# Fitting a nanobody to a helical site on UreD

This site on the urease accessory protein UreD from Verrucomicrobiota posed a problem of mixed chemistry. Greasy methionines and a tyrosine lay among aspartates and a glutamate, so a binder had to cover nonpolar surface right beside charges that prefer water. All structures and effects on binding described here were computed, not measured, and may be mistaken.

Target sequence: MHLSKPYWDGRHLIVQMVNCTAGLLEGDVVDISVEARAGSSAILTSPSAQRAFRVREEDALATVNQTFSVEAGAWLEVCPEIFIPHKGSRLRQSTRINAETDAEMLFIESLAPGRVGSAESYAFARLEWAAEVYVDGRLQVRERYDLSPEQKNIEALRKVFPDAYYASCYLVTPRLGALADLRAMMRDSSTPDLFMAASIVAPNVAALRLLASGSIALRQGIKMVREYCYSALGRPLPDWRKL

Starting nanobody: QVQLQESGGGLVQAGGSLTLSCAVSGLTFSLLTMGWFRQAPGKEREFVAAIGVLNGKTYYTDSVKGRFTISRDNAKNTVFLQMNSLKPEDTAVYYCAAKRYSSRRPVPTPESYDYWGQGTQVTVSS

A model of the two together, with the target as the first chain:
Amino acid sequence: MHLSKPYWDGRHLIVQMVNCTAGLLEGDVVDISVEARAGSSAILTSPSAQRAFRVREEDALATVNQTFSVEAGAWLEVCPEIFIPHKGSRLRQSTRINAETDAEMLFIESLAPGRVGSAESYAFARLEWAAEVYVDGRLQVRERYDLSPEQKNIEALRKVFPDAYYASCYLVTPRLGALADLRAMMRDSSTPDLFMAASIVAPNVAALRLLASGSIALRQGIKMVREYCYSALGRPLPDWRKL
Amino acid sequence: QVQLQESGGGLVQAGGSLTLSCAVSGLTFSLLTMGWFRQAPGKEREFVAAIGVLNGKTYYTDSVKGRFTISRDNAKNTVFLQMNSLKPEDTAVYYCAAKRYSSRRPVPTPESYDYWGQGTQVTVSS
Repeated sequence: MHLSKPYWDGRHLIVQMVNCTAGLLEGDVVDISVEARAGSSAILTSPSAQRAFRVREEDALATVNQTFSVEAGAWLEVCPEIFIPHKGSRLRQSTRINAETDAEMLFIESLAPGRVGSAESYAFARLEWAAEVYVDGRLQVRERYDLSPEQKNIEALRKVFPDAYYASCYLVTPRLGALADLRAMMRDSSTPDLFMAASIVAPNVAALRLLASGSIALRQGIKMVREYCYSALGRPLPDWRKL
Repeated sequence: QVQLQESGGGLVQAGGSLTLSCAVSGLTFSLLTMGWFRQAPGKEREFVAAIGVLNGKTYYTDSVKGRFTISRDNAKNTVFLQMNSLKPEDTAVYYCAAKRYSSRRPVPTPESYDYWGQGTQVTVSS
């Protein structure tokens, strides 16, 4: 995993995380550690979708471990391009967010059902996903799920949309009061092709969930989440050519 | 740069009608609550009407209810105030204002709005 040459967009430093291979292979272990120091204002993204490829060995998998640490007075957004699980892929991903009380972070991850443009959906073997959010060293959120195409939770997802696109967001800020209408904004932005919901899950943490019938609707929902959060927190919007 | 541009003001006889427009740039229109305020000479700026752009819910001060209609055109990033049955006491400078979207009744004070137009004069003659 490499970083592209960073550039400024107003007061935000834009950094792209680049996988120099075509995607994640069995046995790959990707460790990402990011620290946003006090006074910094940065956005981490990626130039293209992340892929997980088919595994050949029983119980083989790709592993991603990522840790984001955000100091008081820093802003960090993490919004990579969508993750696309190929047929027969297995992935284990863990995310840890460590925020100081006065740190602010917007973390966004999205998941395609597969290579929908190639008529491939829900053909992955297993996706293990874990996230933990700490504020001042105290665990605020722990979420874990384990997805296989035959499970009832995937059946339920497909009843909403046959090819469901999903995004999970965490907003970390001591100023959640500035987003008092977040739940209403998410609800009222929902359409027949895009369901959006938010919950306040800890004093400094909101969880946002998006479910879309397609990639265009999901991208539109992510754009609205970002725009609302930046506006509510008094931050200028960056120019989002790829996000 | 955020800009709110009012238009449509003018002179009209009592009982007449005017439509005010406010074009919005520099913000995502759908994520706004839009409002109209007015200020008569020597008086404080007062709330007239508001609309939540996402849900289309409208709110009015009592003195204009039934006579004024606020609406929006999302394709043009524009909010309108249709003013019918105008009275001389409707004479004022009318201001367009914007804040973050809310599904709840907006607080009717100018301080709760973040962005303002320059105003357009409406004069209602007897």

At the start, the binder's CDR1 lay against target Met185, Met224 and Glu227, CDR2 touched Asp188, and CDR3 reached across Asp181, Met185, Asp188 and Tyr228.

## Trial 1: L54A/Y101K

L54A/Y101K was strongly disfavored by the calculation. Leu54 in CDR2 had rested on target Asp188, while Tyr101 in CDR3 had hydrogen-bonded to that aspartate and covered Met185. The variant could not be placed reliably. Lysine's complementary charge apparently did not make up for the lost packing, though either substitution could have been responsible.

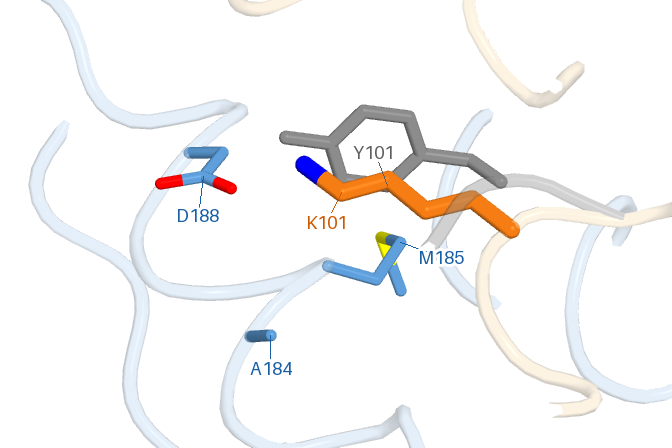
Y101K is laid onto the earlier pose near target Ala184, Met185 and Asp188, with the old side chain gray, the new one orange and target residues blue. Each close-up shows one of several predicted models, with close polar atoms joined by dashes; the discussion ignores those that don't recur across predictions.

## Trial 2: L31D/L54D

With L31D/L54D, the modelled interface deteriorated sharply. Leu31 in CDR1 had contacted target Met185, Met224 and Glu227, and binder Leu54 had touched Asp188. No dependable pose emerged, plausibly because both substitutions put negative charge beside a target carboxylate.

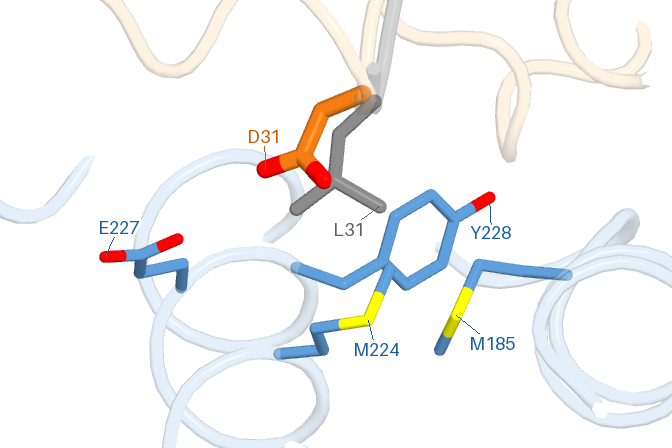
L31D is overlaid on the earlier pose beside target Met185, Met224, Glu227 and Tyr228.

## Trial 3: S103P

S103P was computed to be favorable and was carried forward. Ser103 in CDR3 had only grazed the target, whereas proline settled against its Asp181 and Ala184. The ring probably added packing surface and stiffened the loop, outweighing the lost contacts of binder Leu31 with target Glu227 and binder Arg100 with target Ser231.

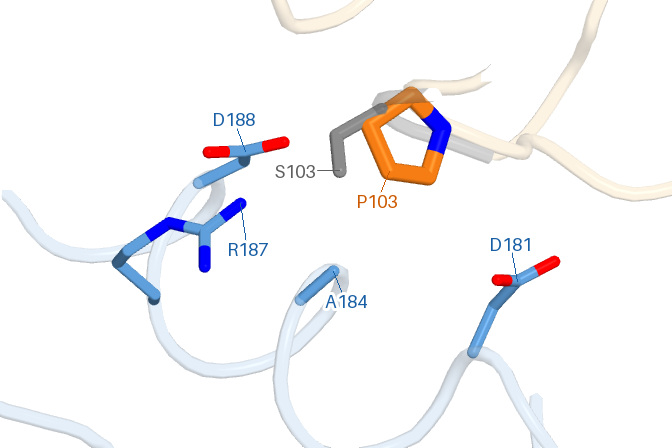
S103P is shown with target Asp181, Ala184, Arg187 and Asp188.

## Trial 4: G52S/V53T

The calculation disfavored G52S/V53T relative to the S103P design. Neither CDR2 position held a steady target contact before or after, so the effect seemed indirect. Binder Leu31 left target Met185 and Met224 for Glu227, binder Leu54 reached Met224, and the hydrogen bond to Glu227 passed from binder Thr28 to Ser30.

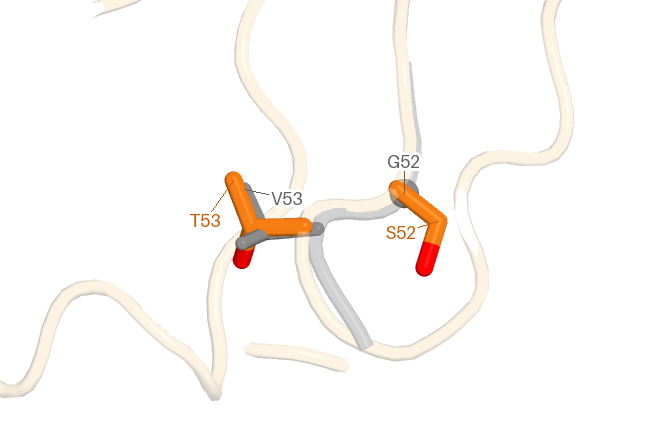
G52S/V53T is shown with the old binder laid onto the new pose and no target residue close enough to draw.

## Trial 5: V53T

V53T alone was computed to be unfavorable. Neither valine nor threonine engaged the target steadily from this binder position, so the contacts did not explain the result.

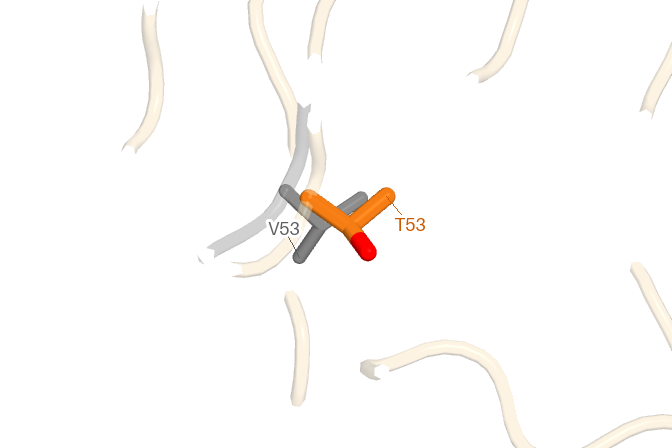
V53T appears with no target residue within drawing range.

## Trial 6: G52S

G52S alone made the modelled interface much worse. Binder Gly52 had no lasting target contact, yet the serine variant found no convincing pose. Glycine may have allowed a loop shape that serine strained, although why the pairing with V53T suffered less remained unclear.

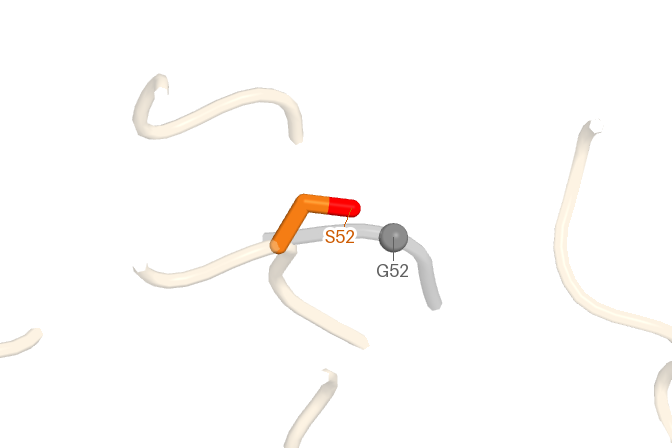
G52S is shown without target residues, none being close enough.

## Trial 7: V53T/N55G

The modelled interface improved with V53T/N55G, and both joined S103P in the best design so far. The pose shifted, and binder Thr53 hydrogen-bonded to target Ser189. Binder Asn55 had brushed target Asp188, while Gly55 skimmed Thr191.

In CDR1, Ser30 gained packing with target Met224 and took over the Glu227 hydrogen bond from Thr28, which now leaned on that glutamate. Binder Leu31 and Leu54 let go of target Met224 and Asp188, respectively. Since V53T alone had been disfavored, glycine may have freed CDR2 to bring the threonine hydroxyl to a partner, but N55G was never tried alone.

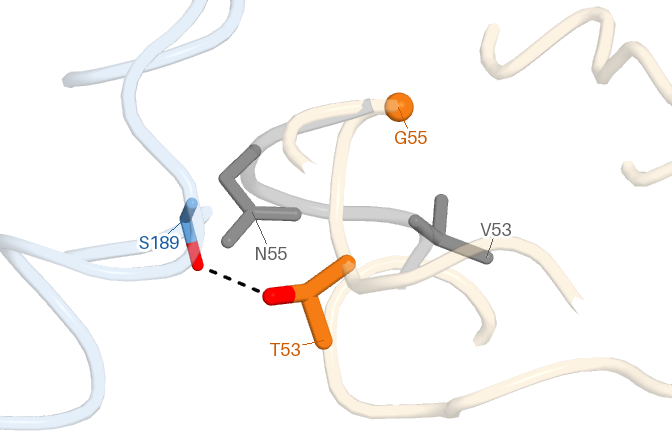
V53T/N55G is shown near target Ser189, with the old binder laid onto the new pose.

## Trial 8: L54G

L54G was computed to be highly unfavorable. In the shifted pose, binder Leu54 had nestled against target Ser189, Met196 and Met224, whereas glycine made only glancing contact from Asp188 to Thr191. Removing a hydrophobic side chain from the methionines apparently loosened the other loops too: binder Leu31 lost target Met185, and binder Tyr101 and Pro103 lost packing with target Ala184. Binder Lys57 also came near the like charge of target Arg187.

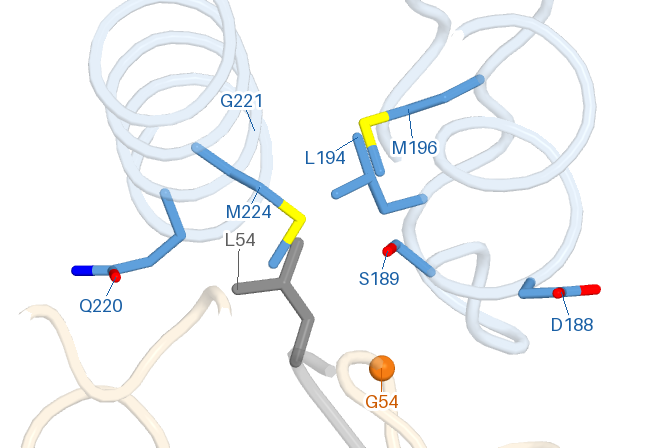
L54G is shown among target residues including Ser189, Leu194, Met196 and Met224.

## Trial 9: T28D/Y101M

The calculation heavily disfavored T28D/Y101M, leaving no trustworthy pose. Thr28 in CDR1 had touched target Glu227, which would probably repel an aspartate. Binder Tyr101 had lain across target Ala184, Met185 and Asp188, hydrogen-bonding to Asp188 and the Ala184 backbone. Methionine has no hydroxyl for such bonds, so either substitution could have hurt.

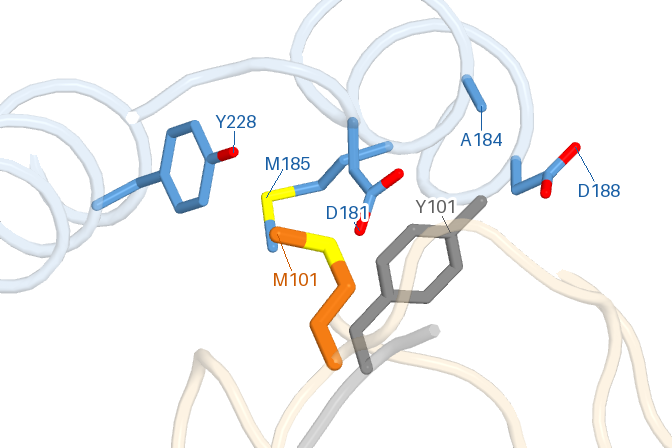
Y101M is superimposed on the earlier pose near target Ala184, Met185, Asp188 and Tyr228.

## Trial 10: T28I/R104P

With T28I/R104P, the modelled interface deteriorated. Binder Ile28 kept threonine's contact with target Glu227 and added Leu237. In CDR3, however, Arg104's salt bridge to target Asp181 gave way to a proline that scarcely reached Asp188. Packing of binder Leu31 on Glu227 and binder Lys57 on Asp188 also disappeared. These losses may have outweighed the added nonpolar contact.

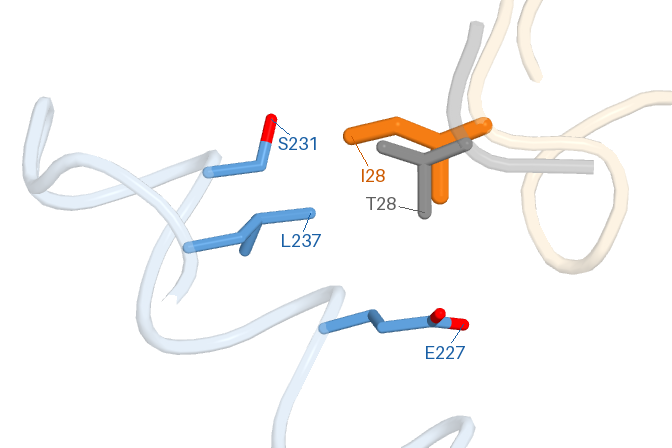
T28I is shown beside target Glu227, Ser231 and Leu237.

## Trial 11: L54Q

L54Q was strongly disfavored by the calculation. Binder Leu54 had fitted against target Ser189, Met196 and Met224, and with glutamine the nanobody had no reliable placement. Together with L54G, this suggested that the methionines needed a nonpolar partner and that similar bulk was not enough.

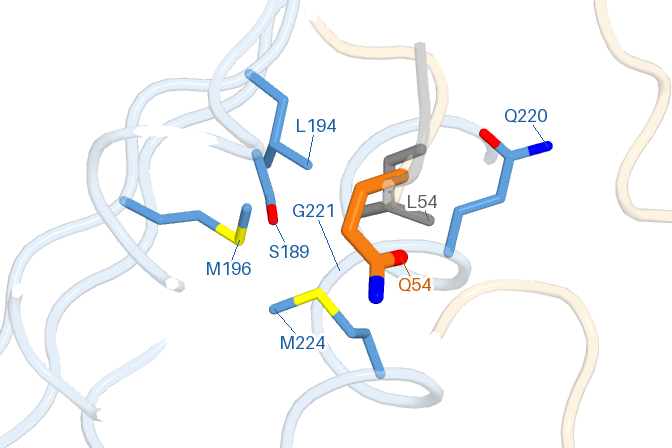
L54Q is laid onto the earlier pose among target Ser189, Leu194, Met196 and Met224.

## Trial 12: G56P/R104S

G56P/R104S caused a large deterioration in the modelled interface. Pro56 in CDR2 pressed against target Ser189, Ser190 and Thr191, which glycine had only brushed, but binder Ser104 offered nothing in place of arginine's salt bridge to Asp181. Binder Ser30 and Tyr101 also lost packing with target Met224 and Ala184, respectively. The missing charge, a constrained CDR2 or both could have been the cause.

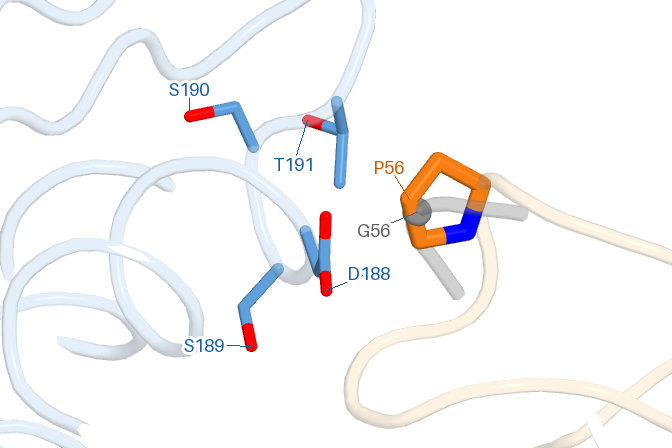
G56P is shown alongside target Asp188, Ser189, Ser190 and Thr191.

## Trial 13: K57R/Y101G

K57R/Y101G was computed to be very unfavorable, and its pose was uncertain. Lys57 in CDR2 had formed a salt bridge with target Asp188, which arginine could in principle preserve. Removing the ring and hydroxyl of binder Tyr101 therefore seemed the likelier cause, although the trial did not separate the substitutions.

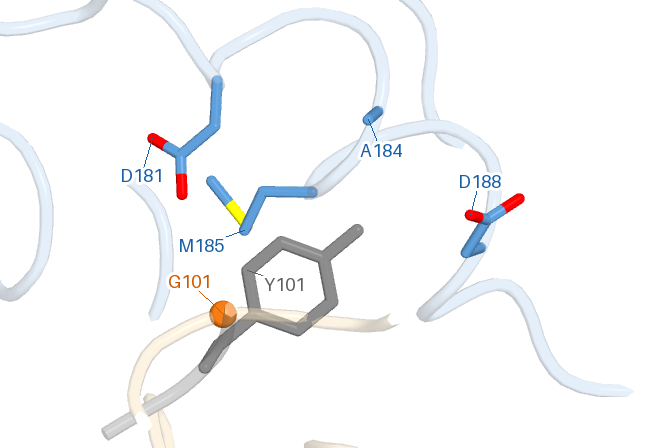
Y101G is shown with target Asp181, Ala184, Met185 and Asp188.

## Trial 14: Y101H

The calculation disfavored Y101H. Binder His101 still contacted target Met185 and hydrogen-bonded to Asp188, but lost tyrosine's packing and backbone hydrogen bond at Ala184. Elsewhere, binder Leu31 regained target Met224, and binder Lys57 stopped packing against Asp188. The shorter ring apparently did only part of tyrosine's job.

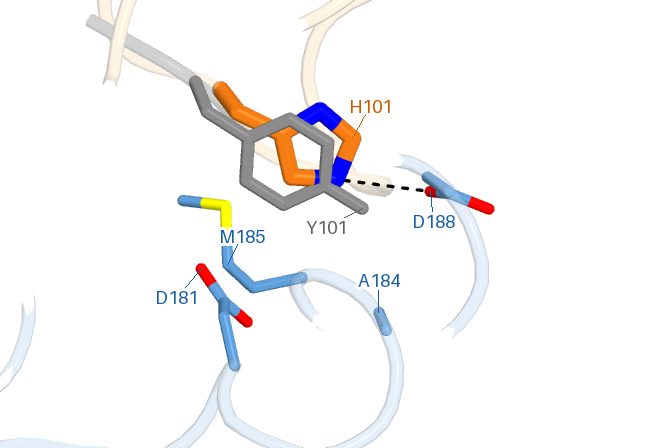
Y101H appears beside target Asp181, Ala184, Met185 and Asp188.

## Trial 15: S102G

The modelled interface deteriorated severely with S102G, and no credible pose remained. Ser102 in CDR3 had only lightly touched target Asp181, too little to explain the result. Glycine may have made the loop too flexible next to binder Tyr101.

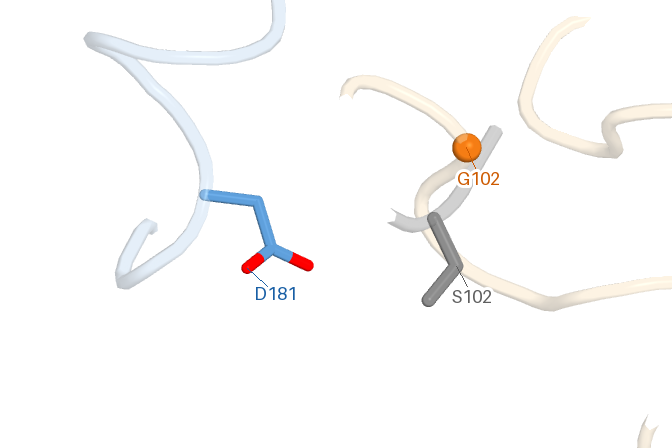
S102G is shown near target Asp181.

## Trial 16: S30N/R105S

S30N/R105S was favored by the calculation, and both substitutions were kept. Asn30 in CDR1 preserved serine's contact with target Met224 and hydrogen bond to Glu227, and also packed against that glutamate. Position 105 in CDR3 had no persistent target contact as arginine or serine. The longer amide offered a plausible explanation, but an indirect contribution from R105S could not be excluded.

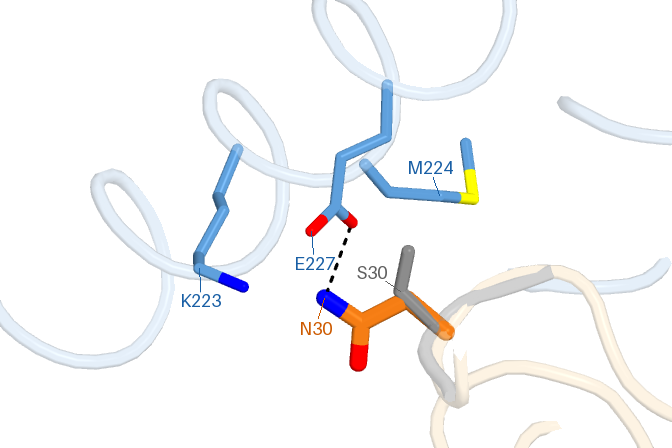
S30N is shown with target Lys223, Met224 and Glu227.

## Trial 17: L31E/S102H

L31E/S102H was computed to be far less favorable than the best design so far, and could not be positioned with confidence. Binder Leu31 had sat against target Met185, Glu227 and Tyr228, where glutamate would probably face both burial and repulsion. Binder Ser102 had no stable target contact, though histidine might have crowded the loop.

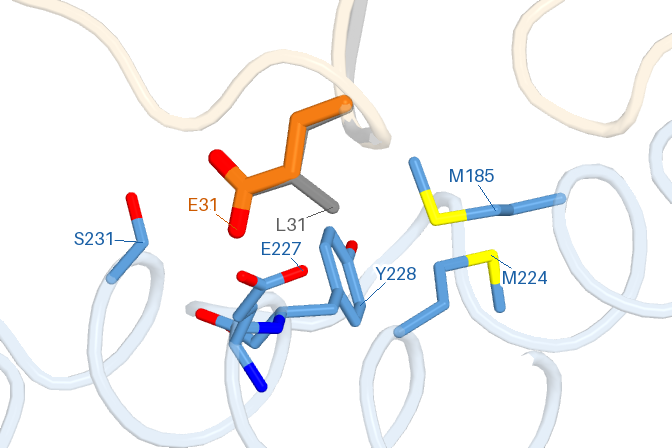
L31E is overlaid on the earlier pose near target Met185, Met224, Glu227 and Tyr228.

## The resulting design and what the target wants

The best design overall came from trial 16 and carried S30N/V53T/N55G/S103P/R105S. It was computed to be far more favorable than the start, with a confidently predicted interface.

Final nanobody: QVQLQESGGGLVQAGGSLTLSCAVSGLTFNLLTMGWFRQAPGKEREFVAAIGTLGGKTYYTDSVKGRFTISRDNAKNTVFLQMNSLKPEDTAVYYCAAKRYSPRSPVPTPESYDYWGQGTQVTVSS

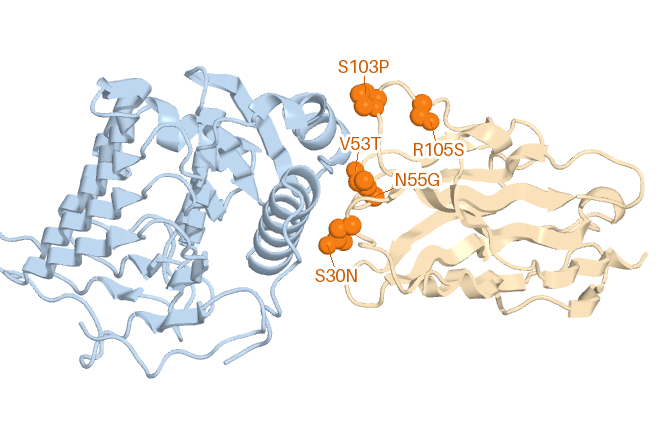
The whole final complex is shown with the target pale blue, the binder pale orange and side chains that differ from the start as orange spheres.

The predictions favored nonpolar side chains over the methionines: binder Leu31 against target Met185 and Tyr228, and binder Leu54 against Met224. At binder position 101 they preferred tyrosine, which combined packing with hydrogen bonds to target Asp188 and the Ala184 backbone.

Around that core, the favored design gave polar groups a partner. Binder Lys57 and Arg104 formed salt bridges with target Asp188 and Asp181, while binder Asn30 and Thr53 hydrogen-bonded to target Glu227 and Ser189, respectively. Thr53 was favored only alongside Gly55. Binder Thr28 and Pro103 added packing, the former at target Glu227 and Leu237, the latter at Asp181 and Ala184.

The predictions argued against acidic residues facing the target's carboxylates and against giving up binder Arg104, although both lessons came from paired substitutions. They also disfavored a small or polar residue at binder position 54. Finally, they favored keeping binder Gly52 and Ser102, which hardly met the target but probably supported the shape of their loops.